# Mutations in a nanobody designed against S-(hydroxymethyl)glutathione synthase

The target was S-(hydroxymethyl)glutathione synthase from *Pseudoroseomonas cervicalis*.

Target sequence: MLTGGCHCGAIRYRAEGRPSHPTLCHCTDCRRSSGAPVVAWFTVATKGFHLLRGAMRYYESSPGVQRGFCDACGCSLSWGQRDGAEIDIATASLDAPEAVPPQDHTWFGSRLPWMQPGDALPRHARERGKGLAE

Starting nanobody, numbered sequentially: QVKLQESGGGLVQPGESLTLSCAVSVRINDNFFFGWYRQAPGKQREMVASINGDGILYYLDSVKGRFTVSRDNTKNTVKLQMNSLKPEDTAIYYCNALLILGITAEEYWGQGTQVTVSS

Computed backbone of the complex, before any changes:
């Protein structure tokens, strides 16, 4: 069981179940939504994600896709399909983010050229299963 | 230290109702999240209902419309009303609390109470 929240504490959550697909996402949408060069995500079943305090505000970033954030402090927290069975959670919003290290890079083909990871993790040009980037 | 004590379990016939109660050993407030979990033999523990400090409710799809969770901060109790019980609701039911402490939280579990719905 994992807990986390936004920067200001207005939103607190628990994430239950085995986290899956922990990744470093380099996609343009993640970069623009967070203002960061890369975002770490992990996935849980939506039924295992519970708000302990507060409510997220959502931005529909593409048809049927919503990004959850705290409207008090701006912290980006989630990504997912509207009514989807899974939800991605920003790893850095965990109370103990070291518990869920990324296992690969996604959308590496969109990587900023000055972002040169020093790890040996698999590098997918887009989502998983769409070819590896060099 | 927060202690949770469940009561109200038992053996019932299909279609009957039970009310589970969870007594909380400290004064409860909006920093508490409460959940009811159940675990049937050979299955993983699952959250069936919860209520957060803002009054936001969650229900597992299979119990929606049959189960109602509530909290009474003045009586330091959390309740689960279970109506139209089915044999598949048979499980040990646990009260769970998370106390929010800023950027951390403390989790507490009750000992569990058995609910058996005859087949």
């Amino acid at each position: 069981m994992l807990t986390g929240g936004c920067h200001c504490g207005a939103i607190r959550y628990r994430a239950e179940g085995r986290p899956s697909h922990p990744t470093l996402c380099h996609c343009t949408d993640c970069r623009r939504s967070s203002g960061a060069p890369v975002v770490a995500w992990f996935t849980v079943a939506t039924k295992g994600f519970h708000l302990l305090r507060g409510a997220m505000r959502y931005y529909e970033s593409s048809p049927g896709v919503q990004r959850g954030f705290c409207d008090a402090c701006g912290c980006s927290l989630s990504w997912g399909q509207r009514d989807g069975a899974e939800i991605d959670i920003a790893t850095a919003s965990l109370d103990a983010p070291e518990a869920v290290p990324p296992q690969d890079h996604t959308w590496f083909g969109s990587r900023l050229p000055w972002m040169q990871p020093g790890d040996a993790l698999p590098r997918h040009a887009r989502e998983r299963g769409k070819g590896l980037a060099e | 230290q927060v202690k949770l004590q469940e009561s109200g379990g038992g053996l019932v016939q299909p279609g009957e109702s039970l009310t589970l109660s969870c007594a909380v050993s400290v004064r409860i407030n909006d920093n508490f999240f409460f959940g009811w979990y159940r675990q049937a033999p050979g299955k993983q523990r699952e959250m069936v209902a919860s209520i957060n400090g803002d009054g936001i409710l969650y229900y597992l799809d299979s119990v929606k419309g049959r189960f109602t969770v509530s909290r009474d901060n003045t009586k330091n109790t959390v309740k689960l009303q279970m109506n139209s019980l089915k044999p598949e609701d048979t499980a040990i039911y646990y009260c769970n609390a998370l106390l929010i402490l800023g950027i951390t939280a403390e989790e507490y579990w009750g000992q569990g109470t058995q609910v058996t719905v005859s087949s």

All structures and mutational effects were predicted by computation, and none was measured experimentally.

## N52Y, Y58Q and L98D

In the binder's CDR2, Asn52 hydrogen-bonded to the target's Leu51 backbone and touched its Leu52, while Tyr58 rested on target His50. CDR3 Leu98 contacted target Met1, Arg14 and Leu52. The mutant performed about as well in silico as the starting design, which remained the parent sequence. The nanobody adopted a different pose, with Tyr52 and Asp98 against target Trp107, and Asp98 salt-bridged to target Arg126 and Lys130. The tie therefore did not show that the original site tolerated these mutations.

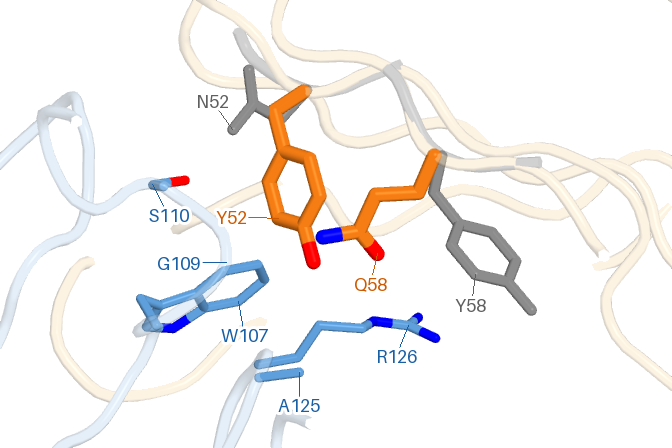
N52Y and Y58Q (old side chains gray, new orange) near target Trp107, Gly109 and Ser110 (blue), with the old binder overlaid on the new pose. Throughout, dashed lines are the polar contacts of just the one model drawn; the text goes by what most predictions agree on, which may be fewer bonds.

## A105S

CDR3 Ala105 only grazed target Arg12. Serine was predicted to be very harmful in this background. The mutant could not be placed reliably, and alanine's marginal contact did not explain so large an effect.

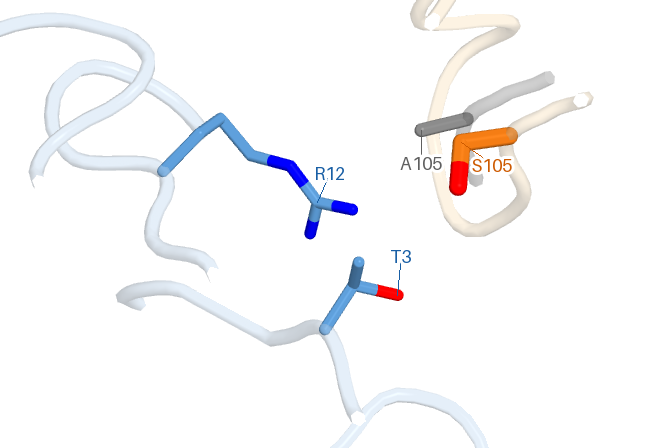
A105S near target Thr3 and Arg12.

## F33L

CDR1 Phe33 lay against the target's strand residues Arg14, His50, Leu51 and Leu52. The leucine mutant underperformed severely in silico. No dependable pose emerged, suggesting that this surface needed a broad aromatic side chain and that hydrophobicity alone was insufficient.

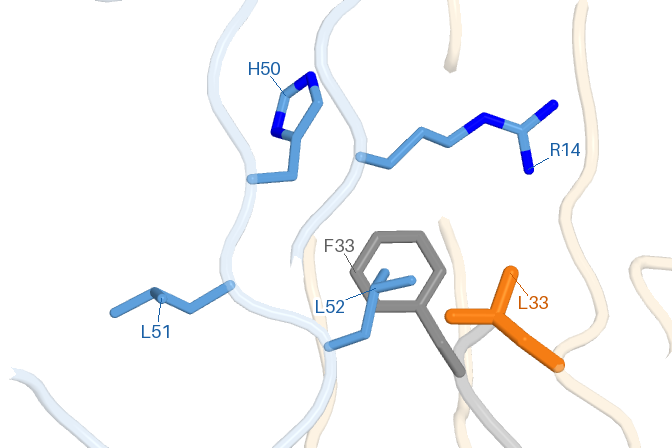
F33L beside target Arg14, His50, Leu51 and Leu52.

## F33W and L98I

Binder Phe33 and Leu98 both contacted target Arg14 and Leu52. The double mutant was expected to be a stronger binder and became the parent sequence. Trp33 kept those contacts but gave up target His50 and Leu51, Ile98 retained leucine's partners, and binder Ala105 settled against target Thr3. The larger ring and β-branched side chain may have fitted the shared patch better, although neither mutation was tested alone.

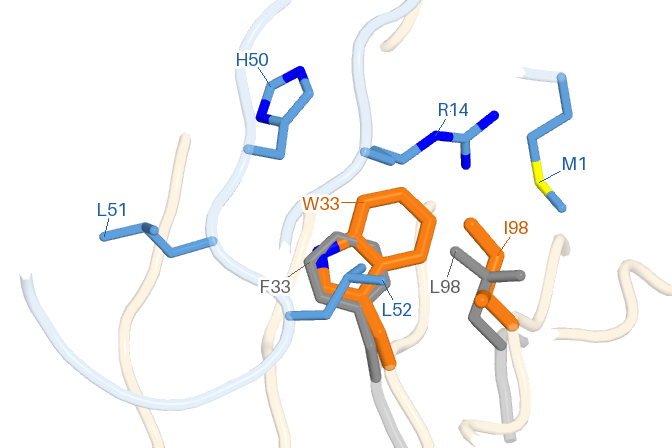
F33W and L98I with target Met1, Arg14, His50, Leu51 and Leu52.

## S50N, I98V and E106G

Binder Ile98 touched target Met1, Arg14 and Leu52, whereas CDR2 Ser50 and CDR3 Glu106 had no persistent target partners. The combination was predicted to be very harmful, and its pose was uncertain. Valine may have underfilled the patch, or glycine may have loosened CDR3.

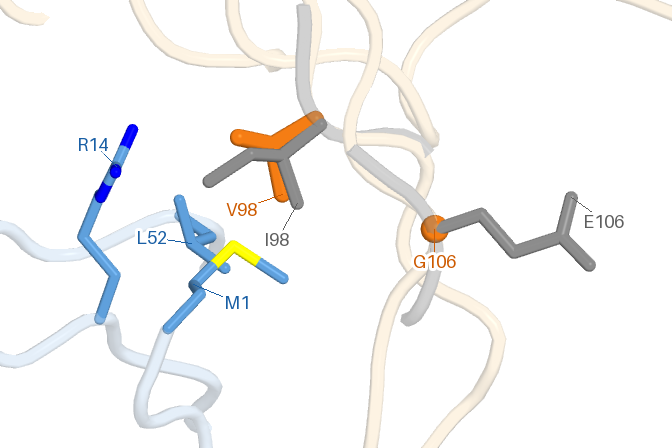
I98V and E106G, overlaid on the parent pose, near target Met1, Arg14 and Leu52.

## N31D and W33D

In CDR1, Asn31 hydrogen-bonded to target Arg53, and Trp33 covered target Arg14 and Leu52. The mutant was expected to be a much weaker binder and had no reliable placement. As with F33L, loss of the ring was the likely cause, even though nearby arginines offered complementary charge.

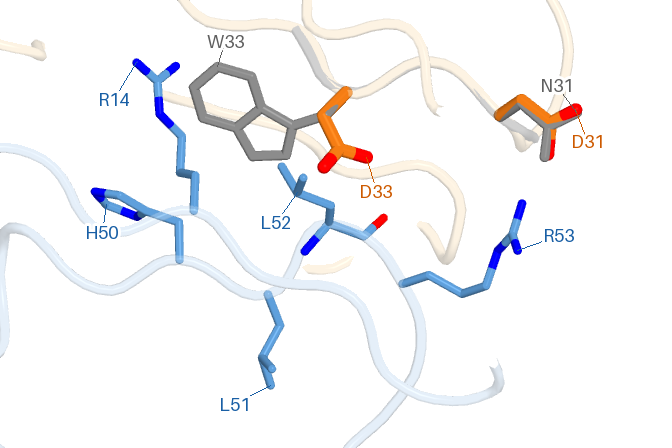
N31D and W33D, overlaid on the parent pose, near target Arg14, Leu52 and Arg53.

## G102S and E106V

The backbone of CDR3 Gly102 hydrogen-bonded to target Arg12, while binder Glu106 made no lasting target contact. In silico, the mutant greatly underperformed the parent sequence. Ser102 merely brushed Arg12, and Val106 remained unengaged. Either mutation could have altered the loop's preferred shape.

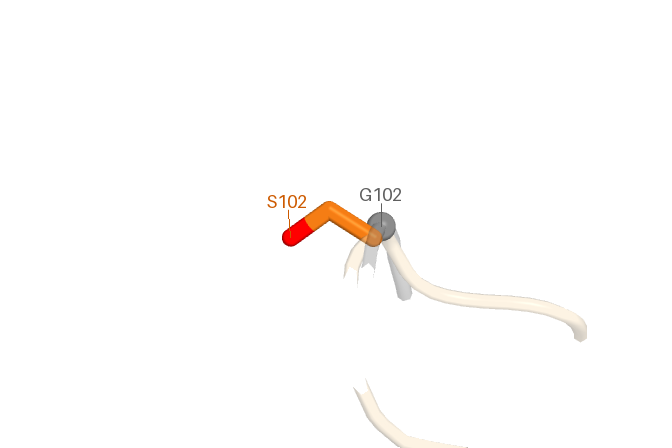
G102S, with no target residue near enough to be drawn.

## N31D, Y58R and G102N

Binder Asn31 and Gly102 hydrogen-bonded to target Arg53 and Arg12, respectively, and Tyr58 lightly touched target His50. Together the mutations were predicted to be harmless, but were not retained. Asp31 formed a salt bridge with Arg53, and binder Gly53 gained a backbone hydrogen bond with target Leu52. These gains may have offset losses: Arg58 had no stable partner, Asn102 lacked the Arg12 bond, and binder Trp33 left target Arg14.

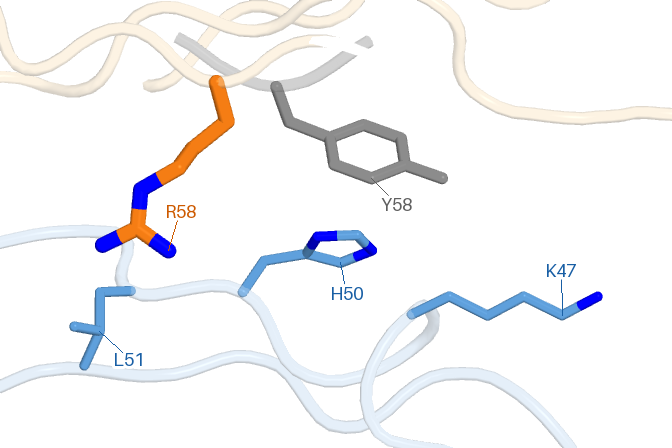
Y58R near target Lys47, His50 and Leu51.

## N31Q

The binder's Asn31 formed a hydrogen bond with target Arg53. Lengthening it to glutamine was predicted to be harmful. That bond survived, but the one between binder Gly102 and target Arg12 disappeared, so the extra methylene may have displaced CDR3 indirectly.

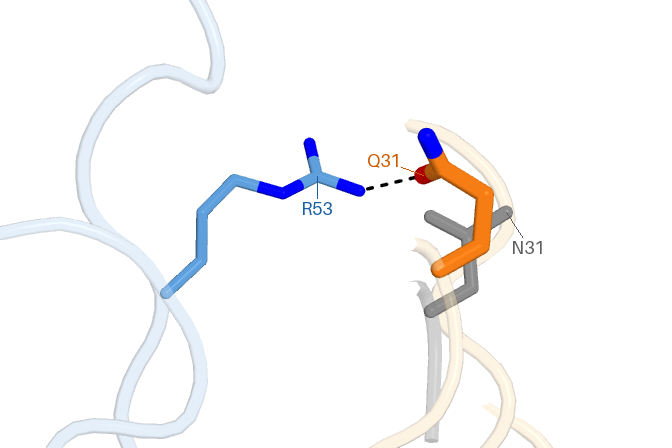
N31Q beside target Arg53.

## N52I, G102T and E106Q

Binder Asn52 rested on target Leu52, Gly102 bonded to target Arg12, and Glu106 lacked a consistent partner. A much weaker binder was expected from this combination. Ile52 contacted target Arg53 instead, Thr102 only skimmed Arg12, and Gln106 stayed unengaged. Binder Trp33 traded packing on target Arg14 for a bond to the target's Leu51 backbone, and binder Asp54 lost its bond to target Gly54. New packing between binder Leu57 and target Leu52 apparently could not compensate.

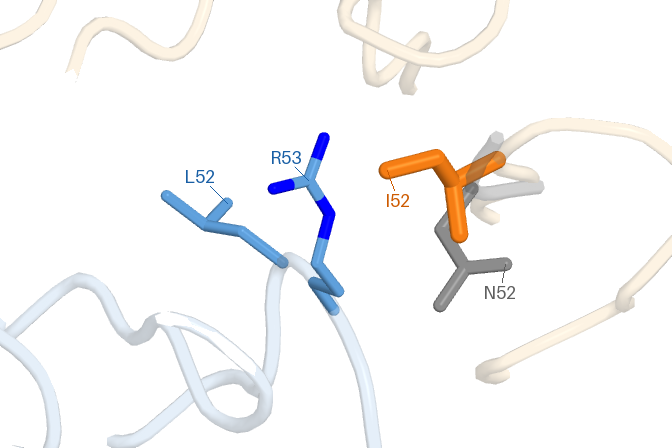
N52I near target Leu52 and Arg53, with the old binder overlaid on the new pose.

## D54E

CDR2 Asp54 hydrogen-bonded to the backbone of Gly54 in a target loop. The glutamate mutant outperformed the parent sequence in silico and replaced it. Glu54 made the same bond, so the contacts alone did not explain the gain. Its longer side chain may have reached the backbone with less strain.

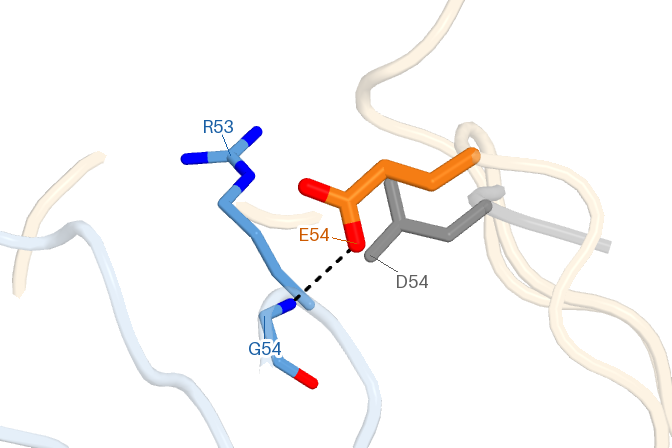
D54E beside target Arg53 and Gly54.

## W33E, I98D and T104D

Binder Trp33 and Ile98 covered target Arg14 and Leu52, and the CDR3 Thr104 backbone bonded to target Arg12. The mutant underperformed by a wide margin in silico, yielding no credible pose. Despite the nearby arginines, carboxylates were probably costly to bury against Leu52.

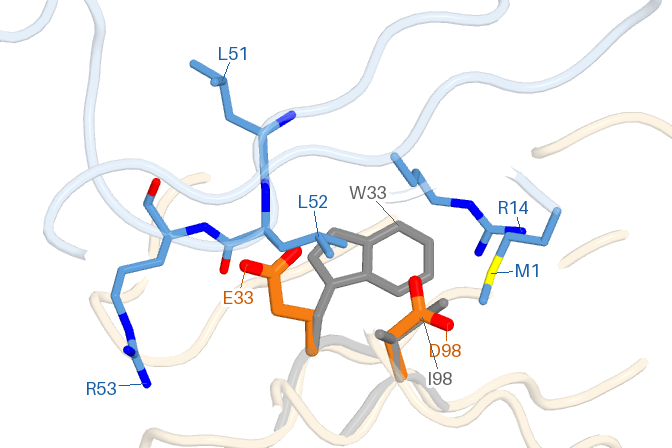
W33E and I98D, overlaid on the parent pose, near target Met1, Arg14 and Leu52.

## E54S, I98F and T104A

Binder Glu54 and Thr104 hydrogen-bonded to target Gly54 and Arg12, respectively, while Ile98 contacted target Met1, Arg14 and Leu52. This mutant was expected to be a weaker binder. Its pose changed, both bonds were lost, and Phe98 lay against target Arg12, Leu52 and Arg53. Phenylalanine may have been too bulky for the original fit, and serine too short.

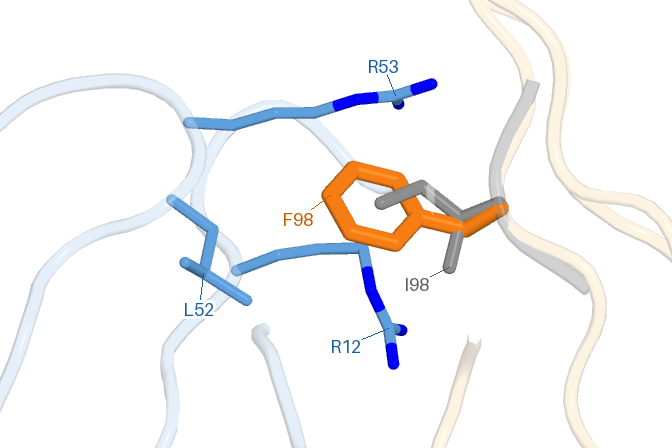
I98F near target Arg12, Leu52 and Arg53, with the old binder overlaid on the new pose.

## D30N, G102V and T104P

CDR1 Asp30 grazed target Arg53, and the backbones of binder Gly102 and Thr104 bonded to target Arg12. The mutations were predicted to be harmful. Asn30 remained peripheral, while binder Ile103 and Pro104 leaned on target Asp95. Arg12 lost those bonds and its packing with binder Ile100. Proline, which restricts the backbone and lacks an amide hydrogen, may have combined with valine to reshape the loop.

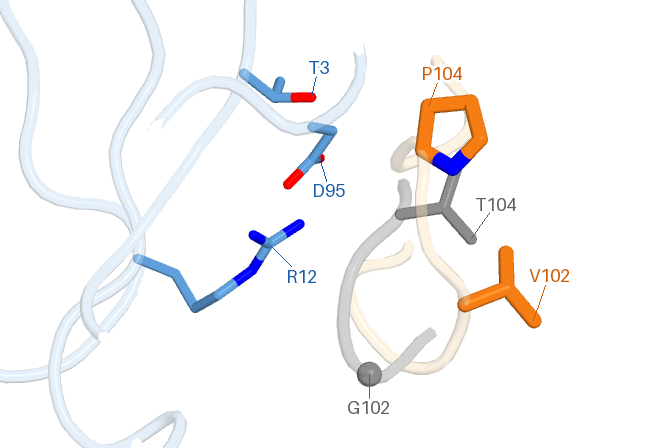
G102V and T104P near target Thr3, Arg12 and Asp95.

## N31F, I100V and E107K

Binder Asn31 bonded to target Arg53. In CDR3, Ile100 contacted target Arg12, Leu52 and Arg53, and Glu107 formed a salt bridge with target Arg14. The mutant underperformed markedly in silico and could not be positioned with confidence. Repulsion between Lys107 and Arg14 was plausible, although the other mutations could have contributed.

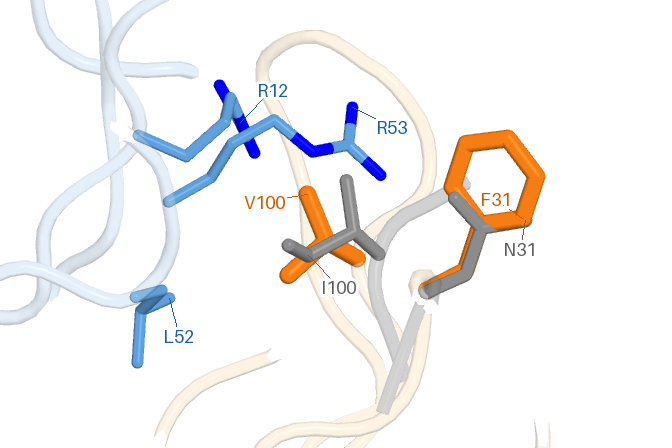
N31F and I100V, overlaid on the parent pose, near target Arg12, Leu52 and Arg53.

## I100E

Binder Ile100 sat against target Arg12, Leu52 and Arg53. Glutamate alone was predicted to be very harmful, leaving no well-defined pose. The position probably required nonpolar packing against the leucine and the arginines' aliphatic stems more than an opposite charge.

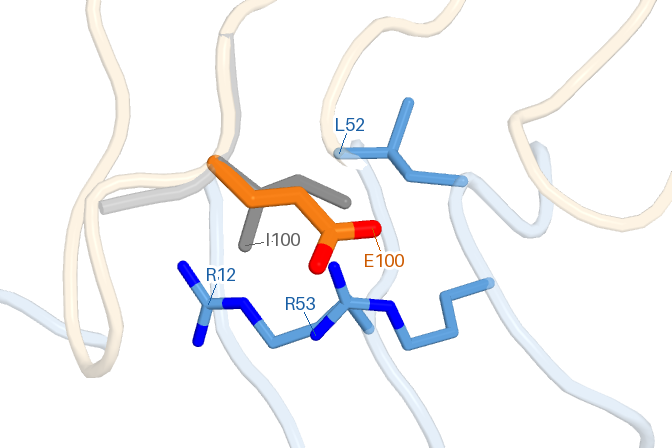
I100E, overlaid on the parent pose, near target Arg12, Leu52 and Arg53.

## D30Q, G102Q and E107Q

Binder Asp30 brushed target Arg53, Gly102 bonded to target Arg12, and Glu107 engaged target Met1 and Arg14. The mutant was expected to be a far weaker binder, and its placement was unresolved. Removing the charge that paired with Arg14 was a possible cause, but was not tested separately.

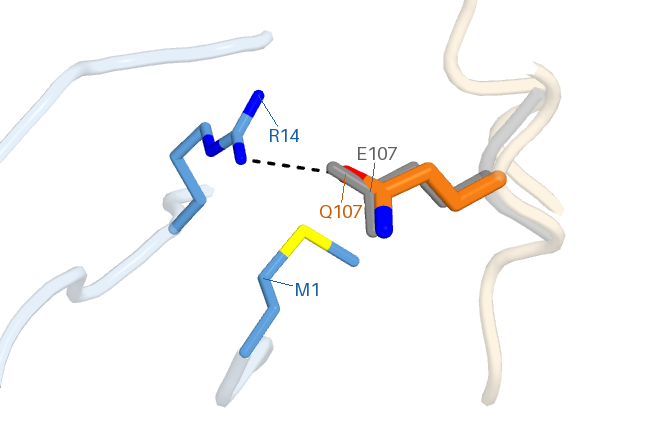
E107Q near target Met1 and Arg14.

## I103Y, T104S and A105S

In CDR3, Ile103 lightly touched target Arg12 and Asp95, the Thr104 backbone bonded to Arg12, and Ala105 rested on target Thr3. The combination was predicted to be helpful and was carried forward. Tyr103 packed against His7 in a target loop and hydrogen-bonded to its backbone. Ser104 lost the Arg12 bond, but Ser105 formed one while staying on Thr3. Because A105S alone had been very unfavorable in the starting design, its effect probably depended on the neighboring or earlier mutations.

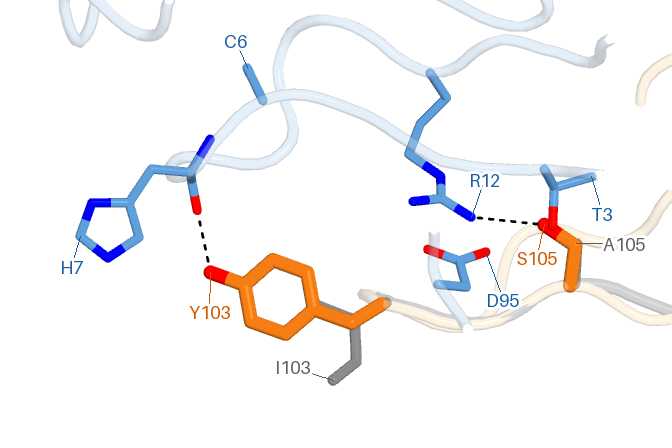
I103Y and A105S near target Thr3, Cys6, His7, Arg12 and Asp95.

## Final sequence and target preferences

The best design carried F33W, D54E, L98I, I103Y, T104S and A105S. It far outperformed the starting nanobody in silico, and its interface was predicted with confidence.

Final sequence: QVKLQESGGGLVQPGESLTLSCAVSVRINDNFWFGWYRQAPGKQREMVASINGEGILYYLDSVKGRFTVSRDNTKNTVKLQMNSLKPEDTAIYYCNAILILGYSSEEYWGQGTQVTVSS

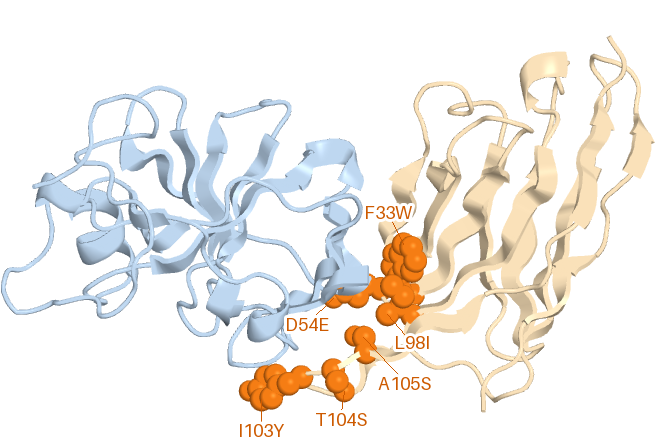
The final complex, with the target pale blue, the binder pale orange and side chains differing from the start as orange spheres.

The predictions favored a hydrophobic core over the target strands around Arg14 and Leu52, built from an aromatic residue at binder position 33 and aliphatic residues at 98 and 100. Trp33 with Ile98 and Ile100 was the best combination examined.

Around this core, they favored polar partners: binder Asn31 for target Arg53, Glu54 for the target's Gly54 backbone, and acidic Glu107 for target Arg14. Binder Tyr37 and Asn96 also bonded to Arg14 but were never varied, while binder Met47 and Tyr58 covered target His50. In the preferred CDR3, Gly102 and Ser105 held target Arg12, and Tyr103 extended the interface to target His7.

The predictions argued against acidic or smaller residues in the binder's core, despite the target's arginines, and against lengthening Asn31. Mutants altering binder Glu106 or Glu107 always fared poorly, as did all but one replacing Gly102, although these positions were changed only alongside others.